# An antibody Fv against DNA polymerase III subunit chi

The target was the chi subunit of DNA polymerase III from Pseudomonadota: MTRIDFHLNVSDHLLYTCRLIRKAYGSGLKIVCYSTRPEVLENLDKLLWTFSEEDFLPHVLSGHPGVADTPIVLTDKADDISHYDLLINLDEQWPPFFARFERLVEIVGTDESNKALARQRYKFYKERGYPLNTFDRATA

The starting Fv, numbered sequentially along each chain, was: VH: QVQLKQSDAELVKPGASVKISCKASGYTSERTIYHWVKQKPEQGLDWIGYILAAKNITKYNEKFKDKVTLTADKSSSTASMHLNSLTSEDSAVYFCKRSNNRLQYWGQGTTLTVSS VL: DILMTQSHKFMSTSVGDRVSITCKASQDIETDLAWYQQKPGRSPKVLIYSASNRYTGVPDRFTGSGSGTDFTLTISNVQSEDLTDYFCQQKYNTPYTFGVGTKLELK

Modelled complex:
């Protein structure tokens, strides 16, 4: 059963996601990051290239021929994804394929509209009996 | 072995523009990032910004964004920093630093003197 | 911007001693901290990355420690060539700010 963690009050979603990916990758996990917004995936891709001088985090967008062999995948869909360890949701809607994963992390920003949509996703998971945890990141 | 060679010292008048170059030798990578750092005499170091050469992705320290433009030419393995509208506050030693997967190399520094 | 504070601009020591240089971040930066040595007229040289990892070719007498906000560079068995400037830099968030430096000098 997918374990779902909400990370609340995150002031810089993409940089926080890069650090989470670095930690998870260092632990041997394979990671999928989800958004339906192409600018989110494009900006995450750029930041994964640049955010750390010391760490090499191999990643591709879905549809790349190397997807199966790459431990970090950025995607807007389920197609050709064979990773099941960690899903990171950067979208306003829940990923329709989230239940394939052992863990789902939800990243919630500081603005009220983002929080309101996140409360809807939280309710959706809670009503279906998924294990839920919350972590408040109000101060870095 | 990778080495970084920066362009020679410059003496320029206030209001001018200058280009400081940083040429890498021996190794090329699509993950190469050039950072730029300013050091005034008896002062600490200020991070200016970086450029990821392969994708032409830049990031600037806000205090330099109107002063500095970073460019890179992949075919010559050269990163460049353009400084505009020079004042005496721009007189400093400027370093480029190349980083790639835990490998760091610093240029020798370029001294810029802005004097009337 | 993340402020990096090196509380001692100057520190006196003797050859063979053990000295510790401190660096404090204005917010939690996890372990995203580097230490540099800089000799007069030269470019900086990285000693420590990720708070505690010694860069290739750096002598064993240089040790980095700390996480969060408080970081330490320790030099055991100080050599005469170690009597120079040391800077910390956070690599957690742009702008990647430096401490103002600590000059290690002969007692």
């Amino acid at each position: 059963m997918t374990r779902i963690d909400f990370h609340l009050n995150v002031s810089d979603h993409l940089l926080y996601t890069c650090r989470l990916i670095r930690k998870a990758y260092g632990s041997g996990l394979k990671i999928v990051c989800y958004s339906t917004r192409p600018e989110v995936l494009e900006n995450l891709d750029k930041l994964l290239w640049t955010f750390s001088e010391e760490d090499f985090l191999p990643h591709v967008l879905s549809g790349h021929p190397g997807v199966a062999d790459t431990p970090i995948v950025l995607t807007d869909k389920a197609d050709d994804i064979s990773h099941y360890d960690l899903l990171i949701n950067l979208d306003e809607q829940w990923p329709p394929f989230f239940a394939r994963f052992e863990r789902l992390v939800e990243i919630v920003g500081t603005d009220e509209s983002n929080k309101a949509l996140a409360r809807q996703r939280y309710k959706f998971y809670k009503e279906r009996g998924y294990p839920l945890n919350t972590f408040d990141r109000a101060t870095a | 072995q990778v080495q970084l060679k920066q362009s020679d010292a410059e003496l320029v008048k206030p209001g001018a523009s200058v280009k400081i170059s940083c040429k890498a030798s021996g190794y090329t990578s699509e993950r190469t990032i050039y950072h730029w750092v300013k050091q005034k005499p008896e002062q600490g170091l200020d991070w200016i910004g970086y450029i990821l050469a392969a994708k032409n992705i830049t990031k600037y320290n806000e205090k330099f964004k109107d002063k500095v433009t970073l460019t890179a030419d992949k075919s010559s393995s050269t990163a460049s920093m353009h400084l505009n509208s020079l004042t005496s506050e721009d007189s400093a030693v400027y370093f480029c630093k190349r980083s790639n997967n835990r490998l760091q190399y610093w240029g020798q520094g370029t001294t810029l003197t802005v004097s009337s | 911007d993340i402020l990096m504070t090196q509380s001692h601009k100057f520190m006196s020591t003797s050859v063979g001693d053990r000295v510790s240089i401190t660096c404090k971040a204005s917010q939690d930066i996890e372990t995203d901290l580097a230490w540099y040595q800089q000799k007069p007229g030269r470019s900086p040289k990285v000693l420590i990355y990720s708070a505690s990892n010694r860069y290739t070719g750096v002598p064993d007498r240089f040790t980095g420690s700390g996480s969060g906000t408080d970081f330490t560079l320790t030099i055991s068995n100080v050599q005469s060539e170690d009597l120079t400037d040391y800077f910390c830099q956070q690599k957690y968030n742009t702008p990647y700010t430096f401490g103002v430096g600590t000059k290690l000098e002969l007692k």

All structures and effects of sequence changes described here were inferred from computational predictions, not measured.

## Contacts with target Glu53 and Thr50

The first variant was VH His35Lys + VL Tyr96Ile. His35, in CDR-H1, hydrogen-bonded to and packed against target Glu53, while Tyr96, in CDR-L3, grazed target Thr50 and Phe51. Relative to the starting parent sequence, the pair was predicted to be highly detrimental to binding and was dropped. The variant could not be placed reliably on the target. Lysine might seem a natural partner for glutamate, but losing two rings may have cost more in shape than the charge could repay.

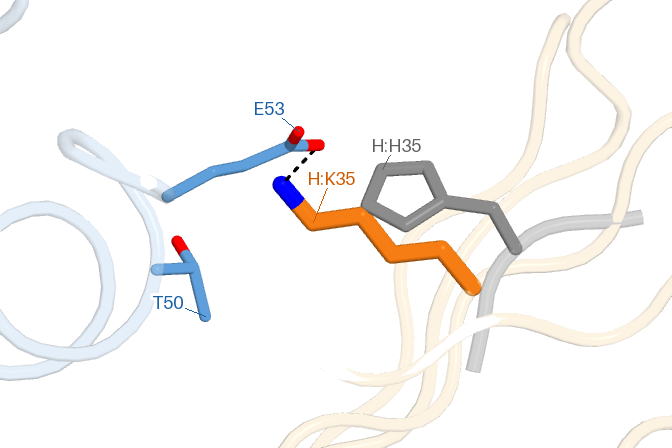
VH His35Lys near target Thr50 and Glu53, with the old side chain gray, the new one orange and target residues blue. Here and below, any dashes link polar atoms that lie close in one sampled model; only those that persist from model to model count as bonds in the text.

Next came VH Tyr50Trp + VH Gln104Asp. Tyr50, in CDR-H2, packed on target Thr50 and hydrogen-bonded to it, and Gln104, in CDR-H3, hydrogen-bonded to target Glu53. The predicted interface was far worse than that of the parent sequence. With no dependable model, the explanation rests on chemistry: tryptophan is bulkier and lacks the hydroxyl, and aspartate would bring one acid toward another. Either could have been responsible.

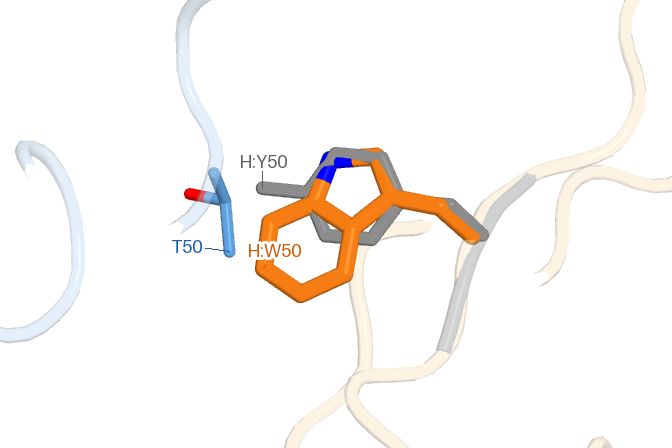
VH Tyr50Trp beside target Thr50, with the variant superimposed on the earlier design's pose.

## Target Trp49, Phe56 and Arg19

In VH Arg31Tyr + VL Tyr92Ile, the original CDR-H1 arginine lay against target Trp49 and Phe56. The CDR-L3 tyrosine packed on target Arg19 and hydrogen-bonded to it through both backbone and side chain. Predicted affinity fell sharply from that of the parent sequence, and no trustworthy pose emerged. A long cationic side chain may have suited the target's aromatic rings better than tyrosine, or isoleucine may have been a poor partner for Arg19.

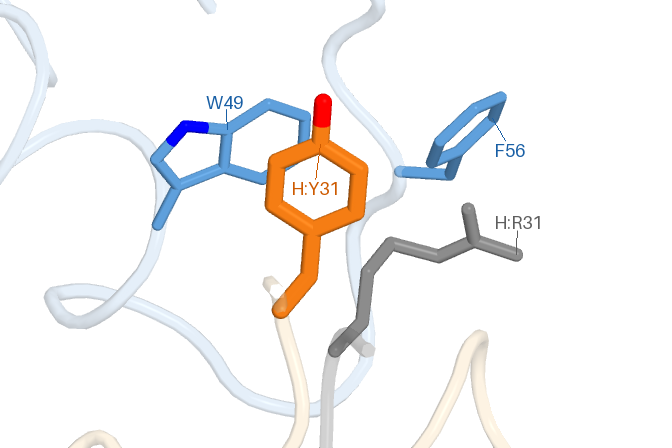
VH Arg31Tyr with target Trp49 and Phe56.

VH Tyr50Asn + VL Tyr92Glu replaced the tyrosines that packed and hydrogen-bonded at target Thr50 and Arg19, respectively. For this binder, the combination was predicted to hinder binding severely, and the binding mode was again uncertain. Glutamate could in principle have paired with Arg19, but both changes removed a broad aromatic surface, which may have mattered more.

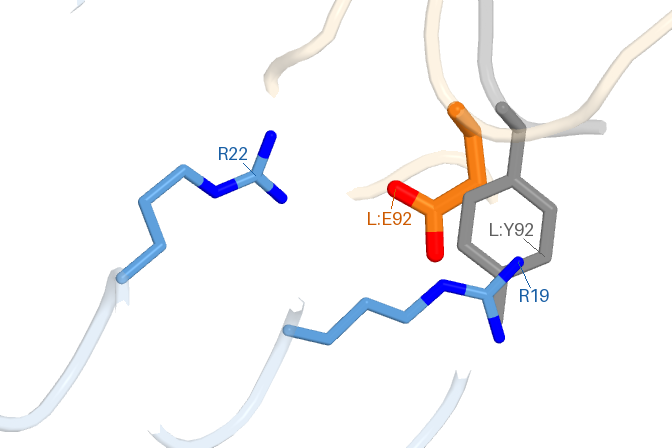
VL Tyr92Glu near target Arg19 and Arg22.

## The acidic loop at target Glu54

VH Arg102Trp changed a CDR-H3 residue that packed against target Glu54. This form was predicted to grip the target less tightly than the parent sequence, which was kept. The tryptophan only brushed Glu54. Elsewhere, VL Glu30 and Asp32 gained salt bridges to target Arg19, while VL Tyr92 lost a hydrogen bond to it. A flexible, positive side chain probably suited the target's Glu53-Glu54-Asp55 stretch better than a neutral ring.

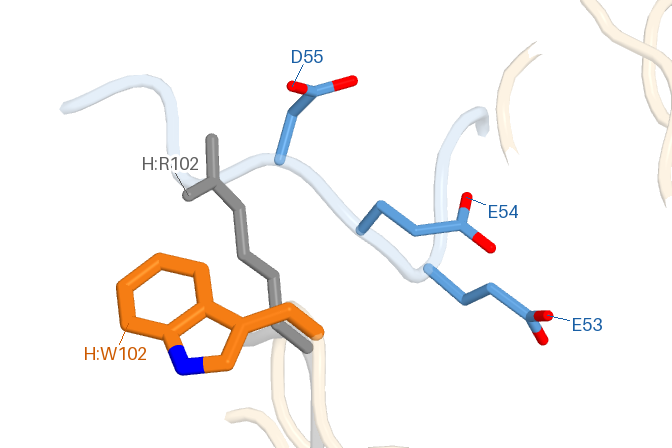
VH Arg102Trp beside target Glu53, Glu54 and Asp55.

## The target Trp49 patch and the Arg19 helix

VH Arg31Lys + VH Leu52His altered two neighbours of target Trp49. Arg31 also touched target Phe56, and Leu52, in CDR-H2, also touched target Thr50. Incorporating both was expected to boost affinity, and this variant became the parent sequence.

Lys31 kept only the Phe56 contact, while His52 packed on both Trp49 and Thr50. VH Glu30 now rested on Trp49, and VH Ile57 on Trp49 and Thr50, although VL Tyr92 lost its hydrogen bonds to target Arg19. More extensive packing around Trp49 plausibly explained the gain, but neither change could be credited alone.

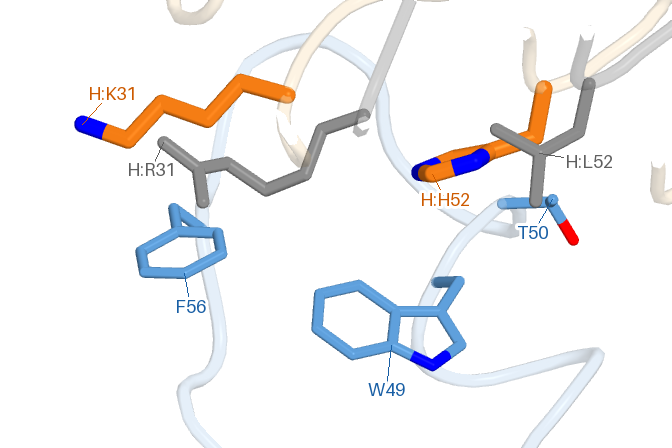
VH Arg31Lys + VH Leu52His with target Trp49, Thr50 and Phe56.

VH Lys31Ile + VL Tyr92Trp followed, replacing the lysine on target Phe56 and the tyrosine on target Arg19. Relative to the new parent sequence, the pair was likely detrimental to binding and was not retained. Trp92 packed on Arg19 and made a backbone hydrogen bond to it, but Ile31 had no stable target contact. VH Glu30 and Ile57 left target Trp49, and VL Glu30 traded a salt bridge with Arg19 for one with target Lys23. Poorer coverage of the aromatic patch may have outweighed new contacts elsewhere.

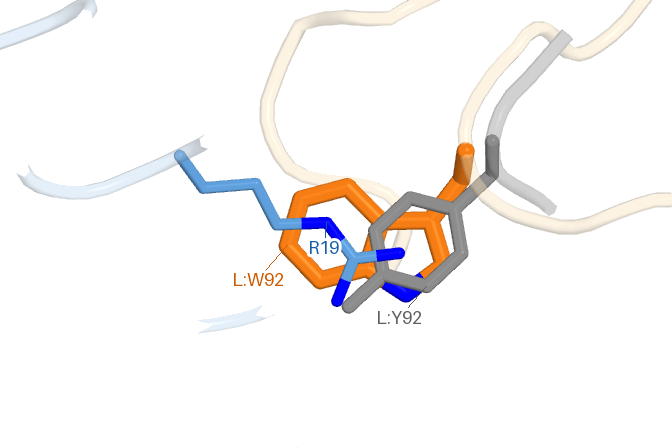
VL Tyr92Trp against target Arg19.

## The pocket around target Glu53

VH His35Tyr changed a histidine that, in the current parent sequence, made only marginal contact with target Glu53. The predicted interface was better, and the change was carried forward. Tyr35 packed against Glu53, while VL Lys91 stopped packing on that residue but kept its salt bridge. The larger ring probably filled space that histidine had left open.

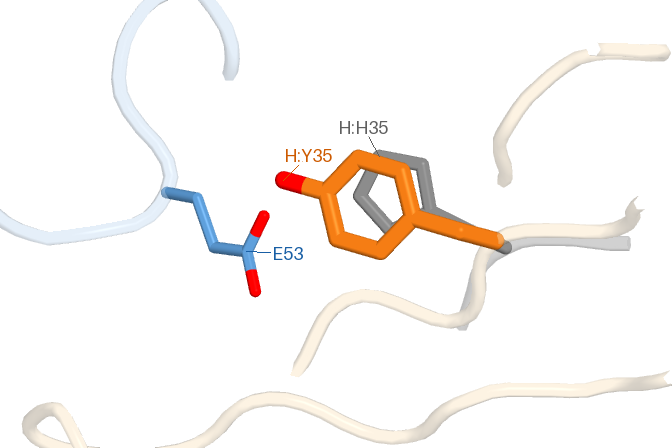
VH His35Tyr next to target Glu53.

VH Gln104Glu replaced the amide that hydrogen-bonded to target Glu53. Predicted affinity decreased steeply compared with the parent sequence. The new carboxylate sat close to that of Glu53, and packing shifted at several other positions. Because glutamine and glutamate are nearly the same shape, the likely cause was the exchange of a hydrogen-bond donor for a repelling charge. The earlier variant containing Asp104 fitted this reading too.

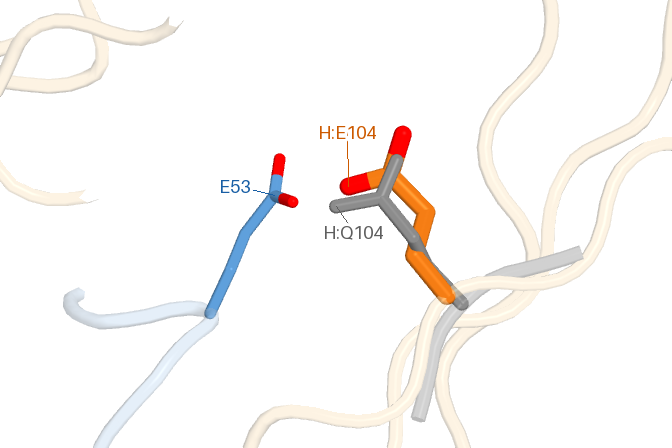
VH Gln104Glu beside target Glu53.

In VH Ser99Arg, the original CDR-H3 serine packed against target Glu53 and hydrogen-bonded to it. The change was predicted to hinder binding greatly. Arg99 still packed on Glu53 but bonded to its backbone and formed no salt bridge. Although VL gained a few contacts, VH Gln104 lost its bond to Glu53, and VH Arg102 and Ile57 lost their packing on target Glu54 and Trp49, respectively. Arginine was probably too large here and disturbed its neighbours.

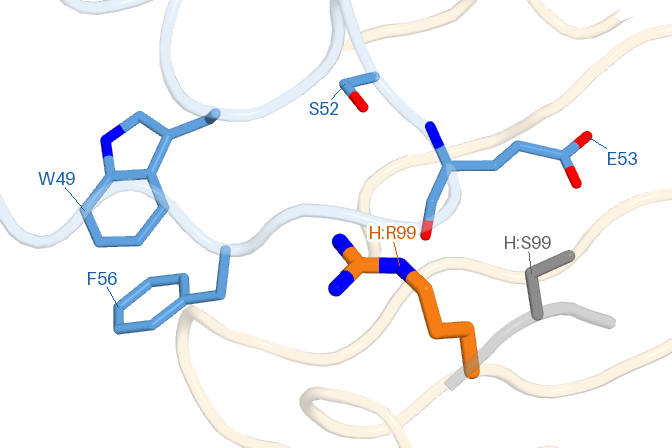
VH Ser99Arg among target Trp49, Ser52, Glu53 and Phe56.

## The helix bearing target Trp49 and Thr50

VH His52Asn removed the ring that packed on target Trp49 and Thr50. This form was predicted to grip the target far less tightly than the parent sequence. Asn52 kept the Thr50 contact and hydrogen-bonded to the Trp49 backbone, but neither it nor VH Ile57 packed on Trp49 any longer. VL Glu30 and Asp32 also lost their salt bridges to target Arg19, which instead gained hydrogen bonds from CDR-L3. Leucine and histidine had both covered Trp49, suggesting that this position needed packing surface more than an extra polar bond.

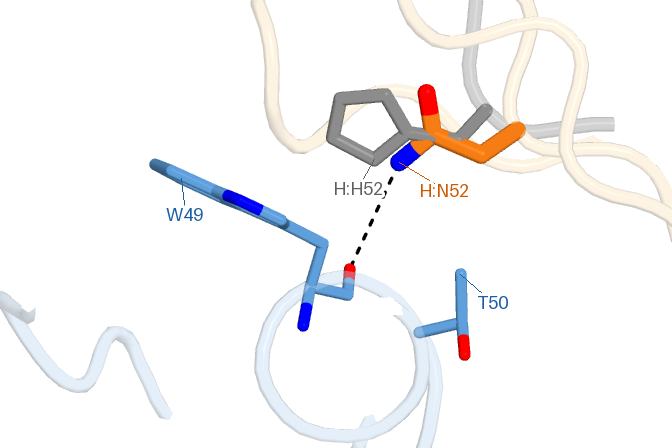
VH His52Asn with target Trp49 and Thr50.

VH Ile33Leu + VH Gln104Glu combined a change at a CDR-H1 residue that skimmed target Trp49 and Thr50 with another replacement of the amide bonded to target Glu53. Incorporating the pair was expected to reduce affinity relative to the parent sequence. Leu33 packed on Thr50, but Glu104 again faced a like charge, and VH Glu30 and Lys31 lost contact with target Trp49 and Phe56, respectively. The loss was smaller than with Gln104Glu alone, so leucine may have compensated in part, though it was never tried by itself.

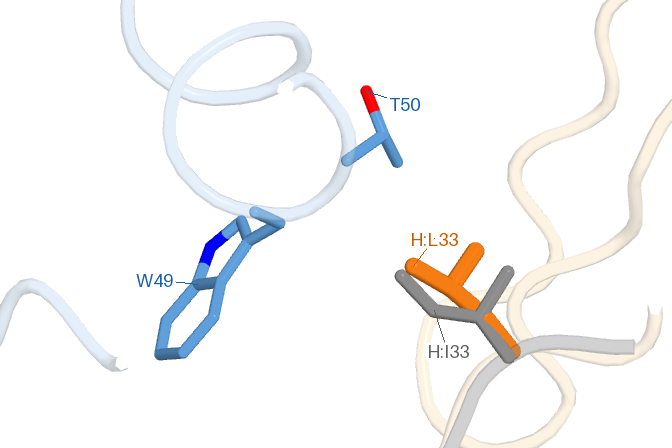
VH Ile33Leu near target Trp49 and Thr50.

VH Ile33Ser replaced the same isoleucine, which only lightly touched target Trp49 and Thr50. Relative to the parent sequence, it was likely to be strongly detrimental to binding. Ser33 still grazed Thr50, so its direct contacts explained little. Despite new hydrogen bonds elsewhere, VH Glu30 left Trp49, VH Arg102 stopped packing on target Glu54, and VL Glu30 lost its salt bridge to target Arg19. Hydrophobic bulk at position 33 may have supported the surrounding loops.

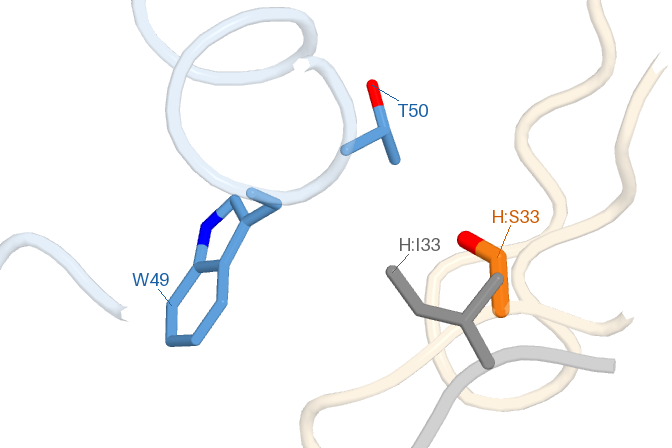
VH Ile33Ser near target Trp49 and Thr50.

## Target Glu53 to Asp55

VH Tyr35His + VH Arg102Lys restored histidine in place of the tyrosine packed on target Glu53. It also replaced an arginine that by now packed on target Glu54, hydrogen-bonded to its backbone and formed a salt bridge with target Asp55. The predicted interface was worse, and the parent sequence was kept. His35 hydrogen-bonded to Glu53, but VH Gln104 no longer did, and Lys102 made only glancing contact with Glu53 and Glu54. Lysine apparently could not reproduce the multiple contacts of arginine, though reversing the earlier gain at position 35 could also have accounted for the decline.

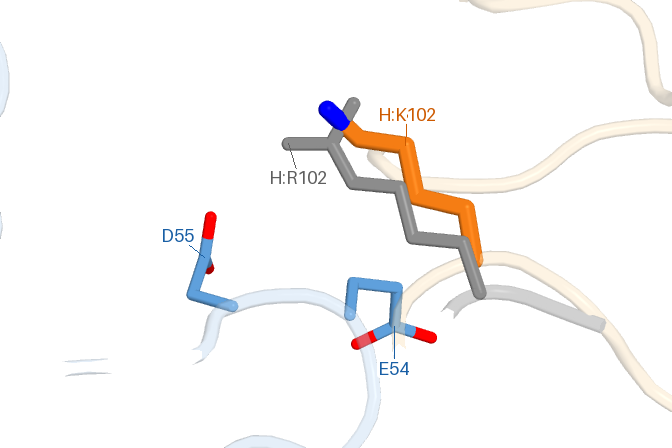
VH Arg102Lys beside target Glu54 and Asp55.

## The interface as a whole

The best design carried VH Arg31Lys + VH His35Tyr + VH Leu52His, with VL unchanged. It was predicted to bind far better than the starting Fv, although its modelled interface was only moderately confident.

Its sequence was: VH: QVQLKQSDAELVKPGASVKISCKASGYTSEKTIYYWVKQKPEQGLDWIGYIHAAKNITKYNEKFKDKVTLTADKSSSTASMHLNSLTSEDSAVYFCKRSNNRLQYWGQGTTLTVSS VL: DILMTQSHKFMSTSVGDRVSITCKASQDIETDLAWYQQKPGRSPKVLIYSASNRYTGVPDRFTGSGSGTDFTLTISNVQSEDLTDYFCQQKYNTPYTFGVGTKLELK

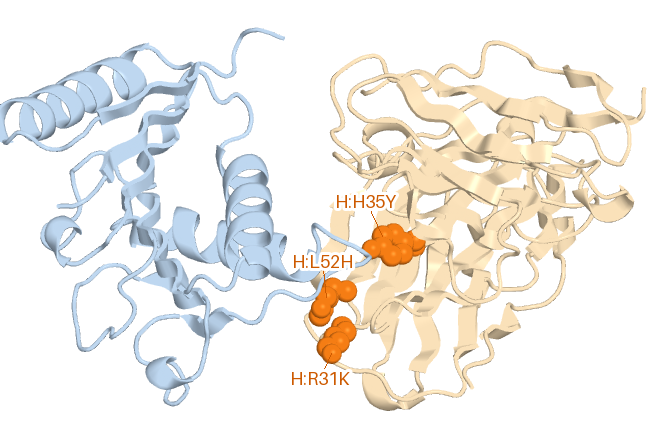
The final complex, with the target pale blue, the binder pale orange and side chains that differ from the start shown as orange spheres.

At the target's acidic loop, the predictions favored positive charges and hydrogen-bond donors that fitted the available space. Target Glu53 was held by salt bridges from VH Lys97 and VL Lys91, hydrogen bonds from the small VH Ser99 and neutral VH Gln104, and the ring of VH Tyr35. VH Arg102 spanned target Glu54 and Asp55.

At target Trp49, Thr50 and Phe56, they favored broad packing from VH Tyr50, His52 and Ile57, with VH Glu30 and Lys31 alongside and a bulky aliphatic residue at VH 33. Target Arg19 and Arg22 were met by acids in CDR-L1, with VL Tyr92 against Arg19. The evidence was less direct for those acids, which were never varied, and for VH 31, VH 50 and VL 92, which changed only in pairs.

The predictions argued against an acid at VH 104, a large residue at VH 99, tryptophan at VH 102, and small polar residues at VH 33 or 52. They favored keeping the existing packing over adding an isolated charge or hydrogen bond.